# A nanobody against a NIPSNAP domain-containing protein

The surface this nanobody covers combines aromatic side chains, a pair of arginines and a stretch of β-strand. It belongs to a NIPSNAP domain-containing protein from Halieaceae. All structures here are computer models, and all effects on binding are predicted from them rather than measured.

Target sequence: MKNVLLAVLLLLPLGAMAQEDYSWGSYWSVTSVDTMDGRFDDYIADLKKNWRRSLEMQKKDGHVLSYRMFANADKRMGEPDLWLFVEHKSAGSAYDLPYDYWEKMADKLWGSTEKGDKANVKRGELRTIMSSTLLREFDFK

Starting nanobody: QVQLQESGGGLVQPGGSLRLSCAASGSSISVYNMGWYRQPPGKQREWVATILPGGSTYYADSVKGRFAISRDNAKNTVYLQMNDLKPEDTAVYYCNAFESYLFSWGQGTQVTVSS

Co-folded model of the target and the binder:
């Protein structure tokens, strides 16, 4: 009488366990900004002209889901004047899109990448970036 | 606002190594996605590598495993270590700082890989 105990090695998917309390949502990039003295309104106009138009094109193309702008209503020392939030379709939308996508966008917005570079120089005269943070939203289950 | 200057380009034989530097001024690189792009002769500028403010790195498939991007925020400098260079790596290499859709570019540095 042969009793052969066959040890079955089960290949379990590692890292497939669902988190019980939460699920991951969108990636958000958040830029915090101090405007140069006396340039707050100029910066908002520049954002409307350039930043908003670029994000609306990225939304139309399905890379950006939403964006929000917050002014600091009760500014304390060391805090920014503005937070600019962008919700992305994927983690890598800012680094993962091909250069020709950005080149075509610059062509549509300003007529060339060279003119887009000049717009960037002018924006740099209006504000200082204080931080750039990549966030990931989560929701309770 | 942020101004970038590349250096370290040159002529190198296939299989060789080169380290590019990108010195920044006018603003801290600590708040930017910093990157390298390249423009091969007669071709469009193409993405090579990105390093996020937190230190996460990403690479184009064509350079993955051969190139390493790094940043030194204290020196306000970004590096591209290029190993096992191939003739197809011949290009003008541009450092960039990226915010949303806007690039701040350096002047570029020529890398030529030929026997």
């Amino acid at each position: 009488m042969k009793n052969v105990l066959l040890a079955v090695l089960l290949l379990l998917p590692l890292g497939a366990m669902a988190q019980e309390d939460y699920s991951w949502g969108s990636y958000w990039s958040v830029t915090s900004v101090d405007t140069m003295d006396g340039r707050f309104d100029d910066y908002i106009a520049d954002l409307k002209k350039n930043w908003r138009r670029s994000l609306e094109m990225q939304k139309k193309d399905g890379h950006v889901l939403s964006y929000r702008m917050f002014a600091n209503a009760d500014k304390r020392m060391g805090e920014p004047d503005l937070w600019l939030f962008v919700e992305h379709k994927s983690a890598g939308s800012a680094y993962d899109l091909p250069y020709d996508y950005w080149e075509k966008m610059a062509d549509k917005l300003w007529g060339s990448t060279e003119k887009g570079d000049k717009a960037n120089v002018k924006r740099g005269e209006l504000r200082t970036i204080m931080s750039s943070t990549l966030l990931r939203e989560f929701d309770f289950k | 606002q942020v101004q970038l200057q590349e250096s370290g380009g040159g002529l190198v034989q296939p299989g060789g190594s080169l380290r590019l530097s990108c010195a920044a001024s006018g603003s801290s690189i600590s708040v930017y996605n910093m990157g390298w792009y390249r423009q091969p002769p007669g071709k469009q500028r193409e993405w090579v590598a990105t390093i996020l403010p937190g230190g996460s790195t990403y690479y184009a498939d064509s350079v993955k495993g051969r190139f390493a991007i790094s940043r030194d925020n204290a020196k306000n400098t970004v590096y591209l270590q290029m190993n096992d260079l191939k003739p197809e790596d011949t290009a003008v290499y541009y450092c960039n700082a990226f915010e949303s859709y806007l690039f701040s570019w350096g002047q570029g540095t020529q890398v030529t890989v030929s026997s």

Numbering is sequential along each chain, not by an antibody scheme. Substituted residues always belong to the binder, and the partners they touch to the target. Each round is compared with the baseline, the best design so far.

## The CDR3 and CDR2 loops

Round 1. Serine goes in place of Phe98, aspartate in place of Ser100 and tyrosine in place of Phe103. Both phenylalanines touch target Trp102, while Ser100 grazes Trp51. Is this a predicted improvement?

Result: No, roughly equal. Asp100 forms salt bridges with target Arg123 and Arg127, but Ser98 loses Trp102. Gain and loss may cancel.

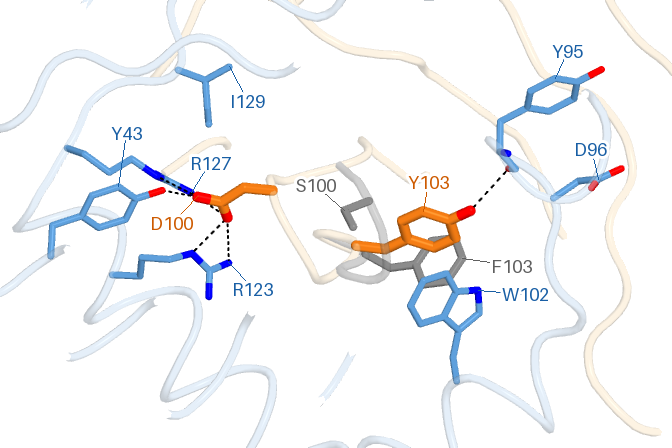
Aspartate at 100 and tyrosine at 103 near target Trp102, Arg123 and Arg127, with the old binder overlaid on the new pose (old side chains gray, new orange, target blue). The close-ups each come from a single predicted structure, whose polar contacts are dashed; a bond that most other predictions lack is treated as absent in the text.

Round 2. Leu52 brushes target Tyr95, and Tyr58 rests against it. What do lysine in place of Leu52 and glycine in place of Tyr58 do to predicted affinity?

Result: They lower it. Lys52 pairs with target Asp96, but binder positions 50 and 58 lose Tyr95. The salt bridge apparently cannot replace that packing.

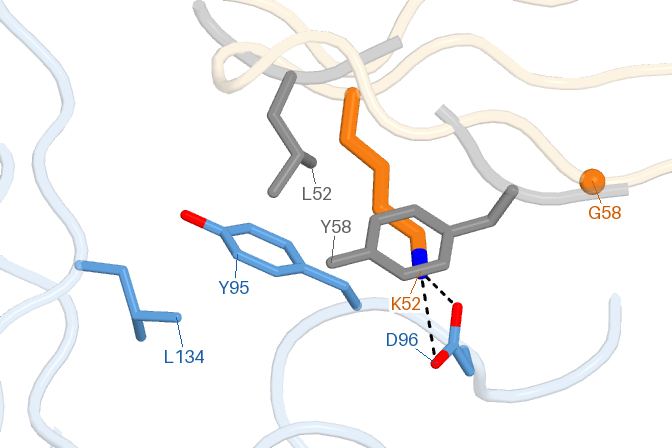
Lysine at 52 and glycine at 58, with target Tyr95 and Asp96.

Round 3. Val31 touches target Ile129 and Ser131, Tyr58 touches Tyr95, and Ser104 hydrogen-bonds to Asn120. Would isoleucine, histidine and glycine in their respective places help or hurt predicted binding?

Result: Neither, really. Ile31 keeps Ile129, and His58 adds a hydrogen bond to Tyr95, perhaps offsetting the one lost at 104.

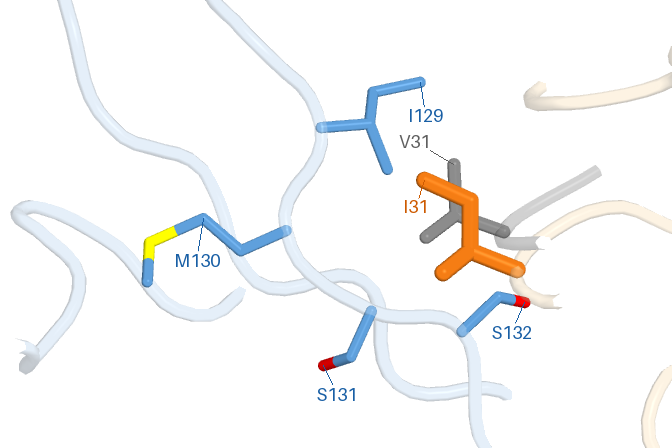
Isoleucine at 31, with target Ile129 through Ser132.

Round 4. Glu99 pairs with target Arg123 and Arg127, and Tyr101 nestles among target Trp51, Trp102 and Trp110. With glutamine in place of Glu99 and histidine in place of Tyr101, is the predicted effect positive, negative or null?

Result: Negative. Gln99 hydrogen-bonds to target Ser132 but cannot form salt bridges, and His101 makes only glancing contact. Either loss could be responsible.

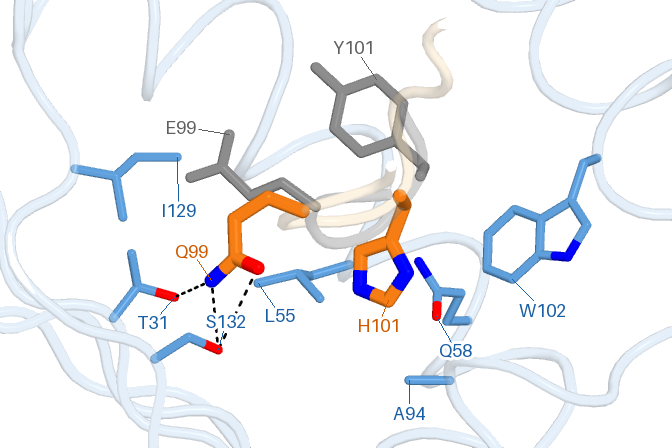
Glutamine at 99 and histidine at 101, with target Trp102, Ile129 and Ser132.

Round 5. Thr50 and Tyr58 both touch target Tyr95. Are valine in place of Thr50 and leucine in place of Tyr58 predicted to improve on the baseline?

Result: No, about equal. Val50 makes little contact, but Leu58 holds Tyr95 and binder Asn33 joins it, suggesting that position 58 need not be aromatic.

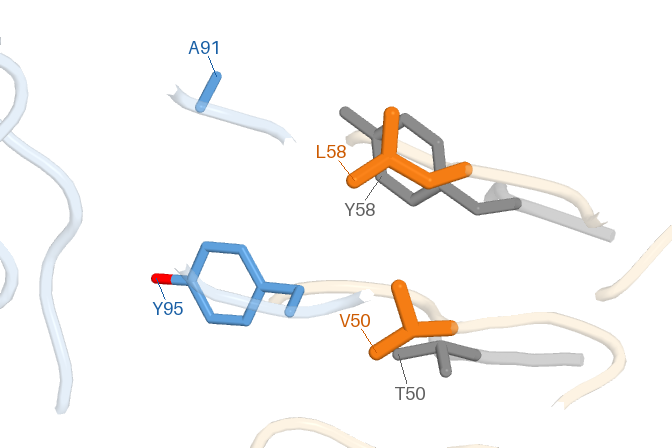
Valine at 50 and leucine at 58, with target Ala91 and Tyr95.

Round 6. Methionine goes in place of Leu52 and phenylalanine in place of Tyr58, both beside target Tyr95. Glutamine goes in place of Leu102, which touches Trp110, Asn120 and Arg123. What happens to predicted affinity?

Result: It holds steady. Met52 reaches target Leu134 and Gln102 bonds to the Gly116 backbone, while Phe58 finds no lasting partner. The trade appears even.

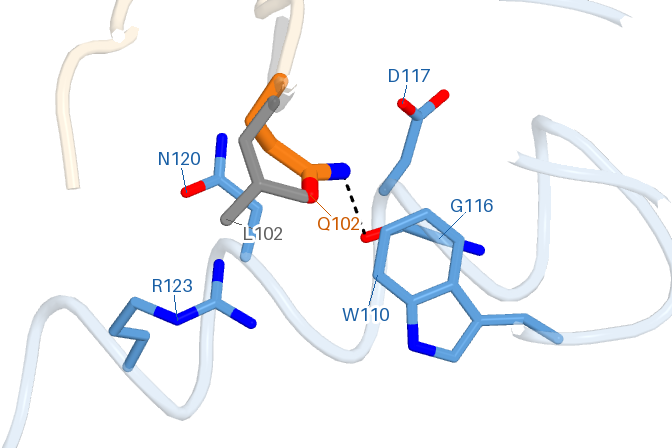
Glutamine at 102, with target Trp110, Gly116 and Asn120.

Round 7. Tyr101 lies among the target's tryptophans, and Phe103 touches target Tyr99 and Trp102. Would glutamine in place of Tyr101 and proline in place of Phe103 help or hurt predicted binding?

Result: Help, and both enter the baseline. The binder shifts, and Gln101 hydrogen-bonds to target Gln58 and meets Leu55, Val86 and His88. Pro103 keeps Trp102 and may stiffen the loop, though neither substitution can be credited alone.

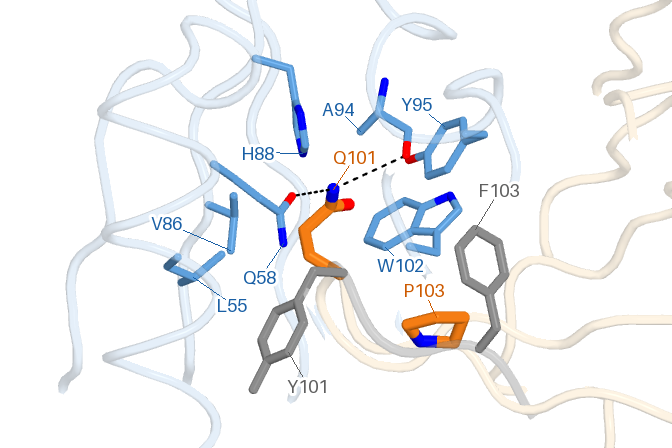
Glutamine at 101 and proline at 103 near target Gln58 and Trp102, with the old binder overlaid.

## Around the target's arginines and aromatic rings

Round 8. Pro53 touches target Ser132, and Ser100 hydrogen-bonds to Trp51. Is the predicted effect of glutamate in place of Pro53 and asparagine in place of Ser100 positive, negative or null?

Result: Negative. Glu53 bonds to the Ser132 backbone and Asn100 to Tyr43, but binder Glu99 loses both salt bridges, which probably costs more.

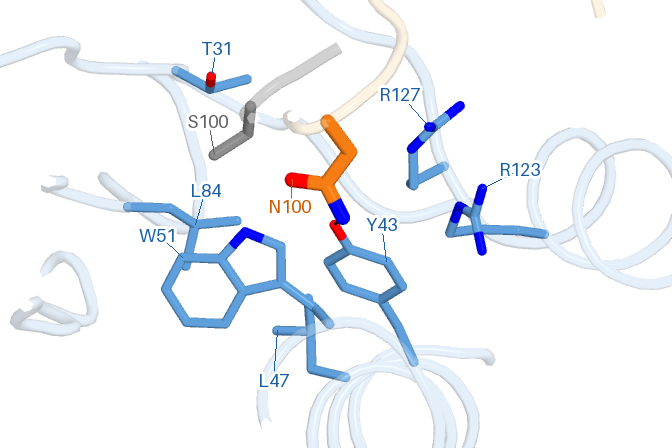
Asparagine at 100, with target Tyr43, Trp51, Arg123 and Arg127.

Round 9. Tyr32 and Glu99 touch target Ile129, and Glu99 also pairs with the arginines. Are leucine in place of Tyr32 and tyrosine in place of Glu99 a predicted improvement?

Result: No, a step backward. The new tyrosine keeps Ile129 but Leu32 scarcely reaches it. Lost charge pairing and looser packing may both contribute.

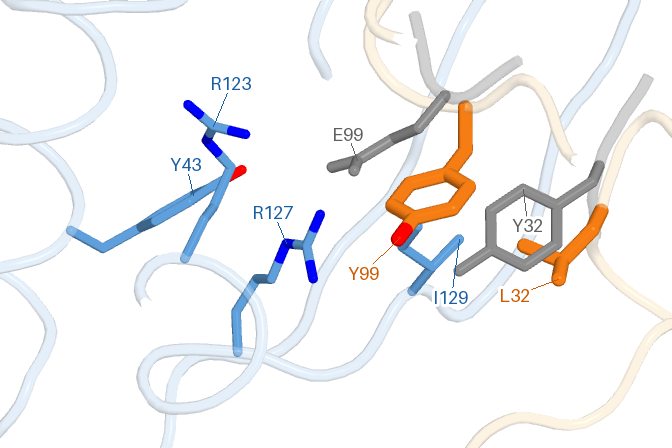
Leucine at 32 and tyrosine at 99, with target Arg123, Arg127 and Ile129.

Round 10. Phe98 lies against target Tyr95 and Trp102, next to the salt-bridged Glu99. What does methionine in place of both Phe98 and Glu99 do to predicted affinity?

Result: It lowers it sharply. Met98 keeps only Trp102, and Met99 touches Thr31 and Ile129. Nonpolar contact seems a poor replacement for an acid beside arginines.

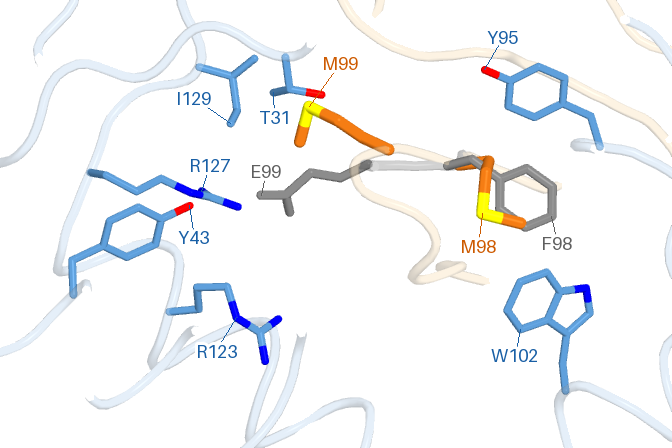
Methionines at 98 and 99, with target Tyr95, Trp102 and Arg127.

Round 11. Leu52 and Phe98 touch target Tyr95, while Glu99 holds the arginines. Would serine in place of Leu52 and glutamine in place of both Phe98 and Glu99 help or hurt predicted binding?

Result: Hurt, badly. Gln98 retains Trp102 and Gln99 retains Ile129, but the salt bridges vanish, and positions 52 and 98 give up their packing against Tyr95. These losses probably add up.

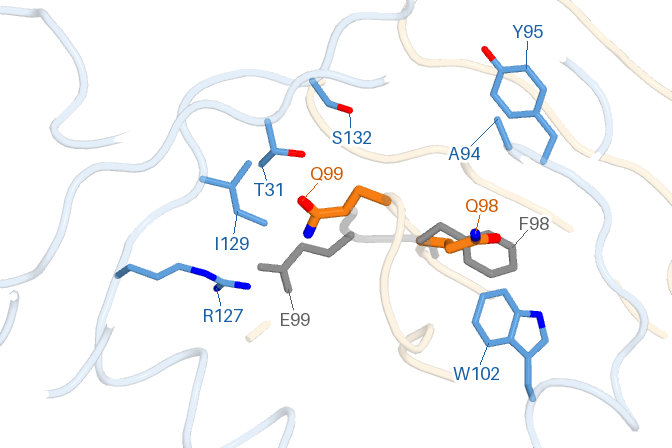
Glutamines at 98 and 99, with target Tyr95, Trp102 and Arg127.

Round 12. Leu52 touches target Tyr95, and Pro103 touches Trp102. Is the predicted effect of aspartate in place of Leu52 and valine in place of Pro103 positive, negative or null?

Result: Strongly negative. The binder cannot be placed reliably, so contacts offer no explanation.

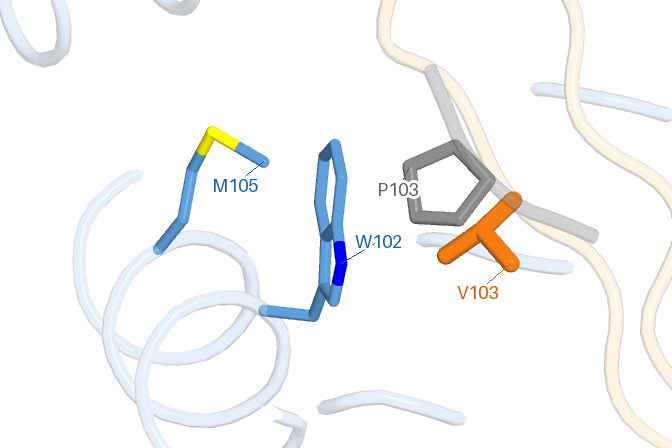
Valine at 103, with target Trp102 and Met105.

Round 13. Pro103 rests on target Trp102, and Ser104 skims Asn120. Is tyrosine in place of both Pro103 and Ser104 a predicted improvement?

Result: No, a large step backward. Tyr103 keeps Trp102 and Tyr104 meets Asn120, but binder Asn33 loses Tyr95. Added bulk or lost rigidity may disturb the wider fit.

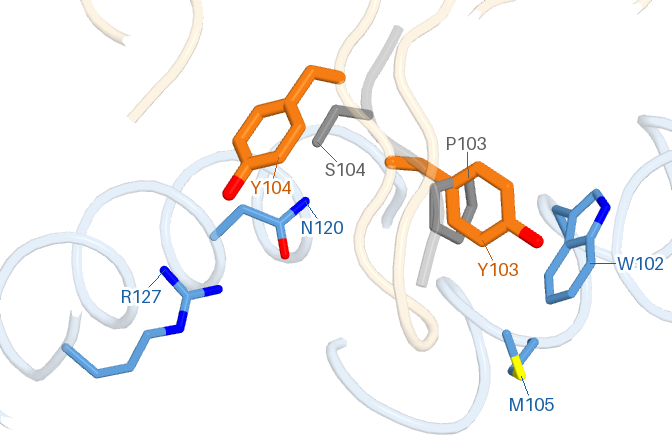
Tyrosines at 103 and 104, with target Trp102 and Asn120.

Round 14. Tyr58 now touches target Ala91, and Glu99 pairs with the arginines. What do histidine in place of Tyr58 and arginine in place of Glu99 do to predicted affinity?

Result: They lower it greatly. The binder shifts, His58 has no stable contact, and Arg99 sits near target Arg127, where the like charges probably repel.

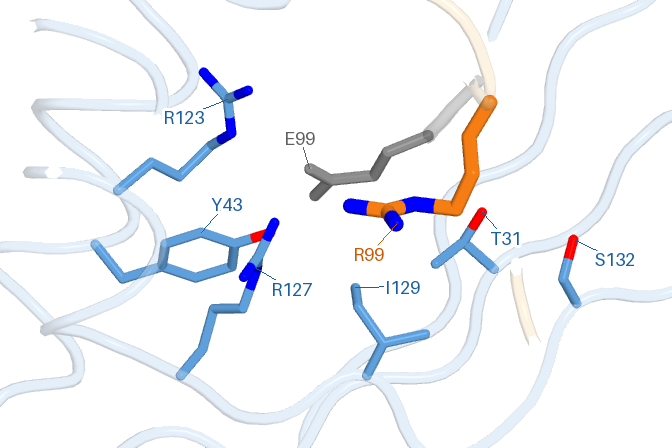
Arginine at 99, with target Arg123 and Arg127.

## CDR1 and the tip of CDR3

Round 15. Tyr32 touches target Ile129, and Gln101 bonds to target Gln58. Would valine in place of Tyr32 and tryptophan in place of Gln101 help or hurt predicted binding?

Result: Hurt. Val32 keeps Ile129 and Trp101 reaches Trp51 and Trp110, but binder Tyr37 and Gln44 lose hydrogen bonds. Fitting the large ring may unsettle these framework contacts.

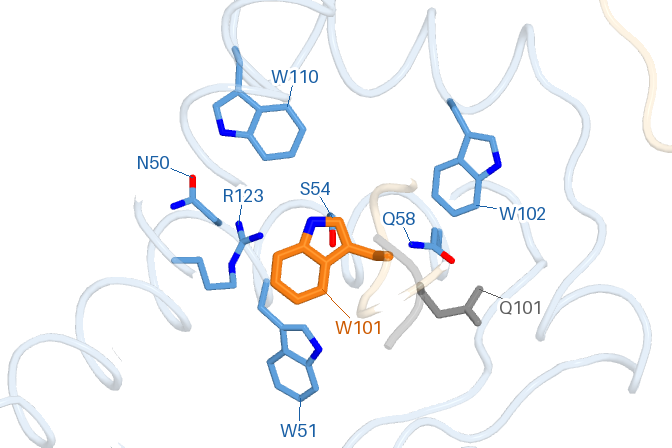
Tryptophan at 101, with target Trp51, Trp110 and Arg123.

Round 16. Proline goes in place of Asn33, glutamate in place of Ser100 and tyrosine in place of Gln101. The old residues hydrogen-bond to target Tyr95, Trp51 and Gln58, respectively. Is the predicted effect positive, negative or null?

Result: Positive, and all three enter the baseline. Pro33 touches Tyr95 and Ser132, Glu100 pairs with both arginines and bonds to Tyr43, and Tyr101 returns to Trp51 and Trp110. A second acid plausibly suits this basic patch, though its contribution is not isolated.

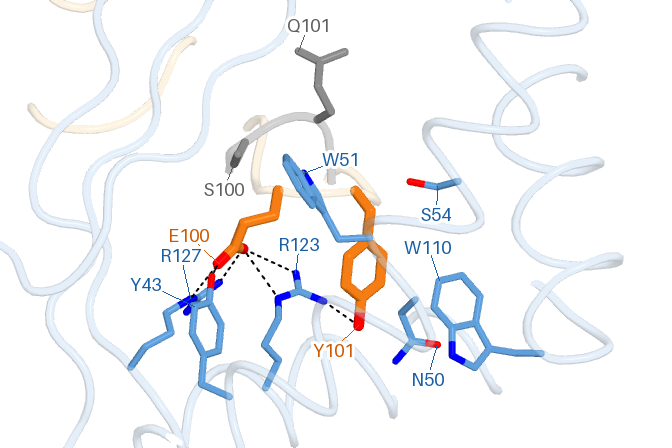
Glutamate at 100 and tyrosine at 101 near target Trp51, Arg123 and Arg127, with the old binder overlaid.

Round 17. Tyr58 touches target Ala91, and Leu102 touches Ala106, Trp110 and Gly116. Are phenylalanine in place of Tyr58 and glycine in place of Leu102 a predicted improvement?

Result: Yes, and both are carried forward. Phe58 covers target Ala91 and Gly92. Gly102 makes little contact but may let its neighbours settle, since Glu100 gains target Thr31 and Tyr101 gains Asp46.

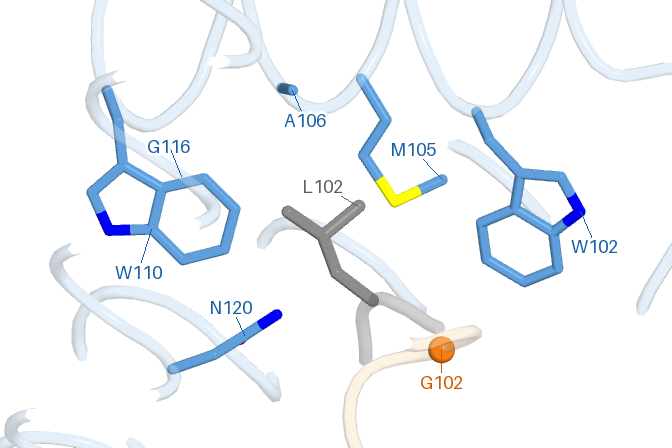
Glycine at 102, with target Trp102, Ala106 and Trp110.

Round 18. Tyr32 touches target Ile129, Leu52 touches Tyr95 and Leu134, and Pro103 touches Trp102. What do serine, methionine and leucine in their respective places do to predicted affinity?

Result: They lower it. Leu103 keeps Trp102, but Ser32 loses Ile129, Met52 loses Leu134, and binder Tyr101 loses hydrogen bonds to the target backbone. Any of these could matter.

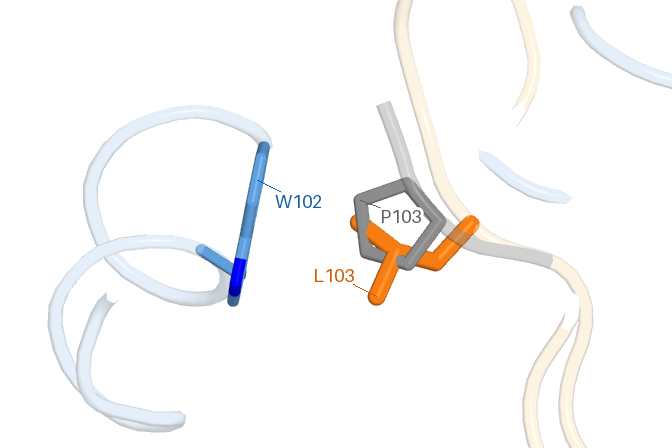
Leucine at 103, with target Trp102.

## The whole interface

The best design comes from round 17 and is predicted to bind far better than the start, with a confidently modelled interface. It carries Pro33, Phe58, Glu100, Gly102 and Pro103, with the original Tyr101 restored.

Final nanobody: QVQLQESGGGLVQPGGSLRLSCAASGSSISVYPMGWYRQPPGKQREWVATILPGGSTFYADSVKGRFAISRDNAKNTVYLQMNDLKPEDTAVYYCNAFEEYGPSWGQGTQVTVSS

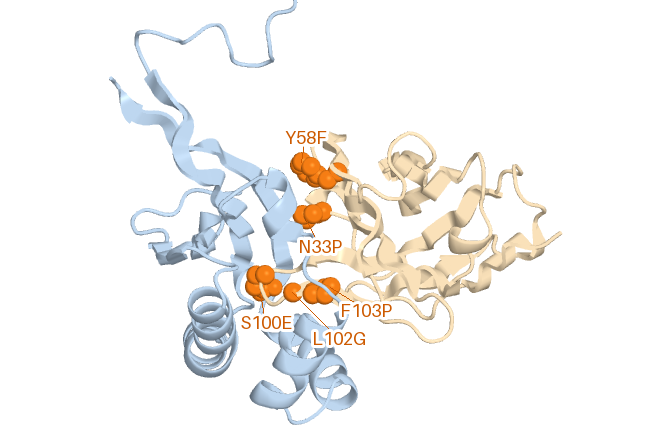
The final complex, target pale blue and binder pale orange, with side chains that differ from the start as orange spheres.

The predictions favor glutamates at binder positions 99 and 100, both of which finish paired with target Arg127. Every variant lacking Glu99 fares worse, although each carries other substitutions too. Tyrosine at 101 suits the pocket around target Trp51 and Trp110, offering both a ring and hydrogen bonds, while glutamine there can use a different site. Glycine at 102 and proline at 103 appear to shape the loop.

Around that core, the predictions favor nonpolar packing from binder Pro33, Leu52 and Phe98 against target Tyr95, and from binder Tyr32 against target Ile129. Binder position 58 tolerates several sizeable side chains. The changes to avoid, all judged in combinations, are a neutral or positive residue at 99, a charged or small polar residue at 52, a smaller residue at 32, histidine or tryptophan at 101, and giving up Pro103.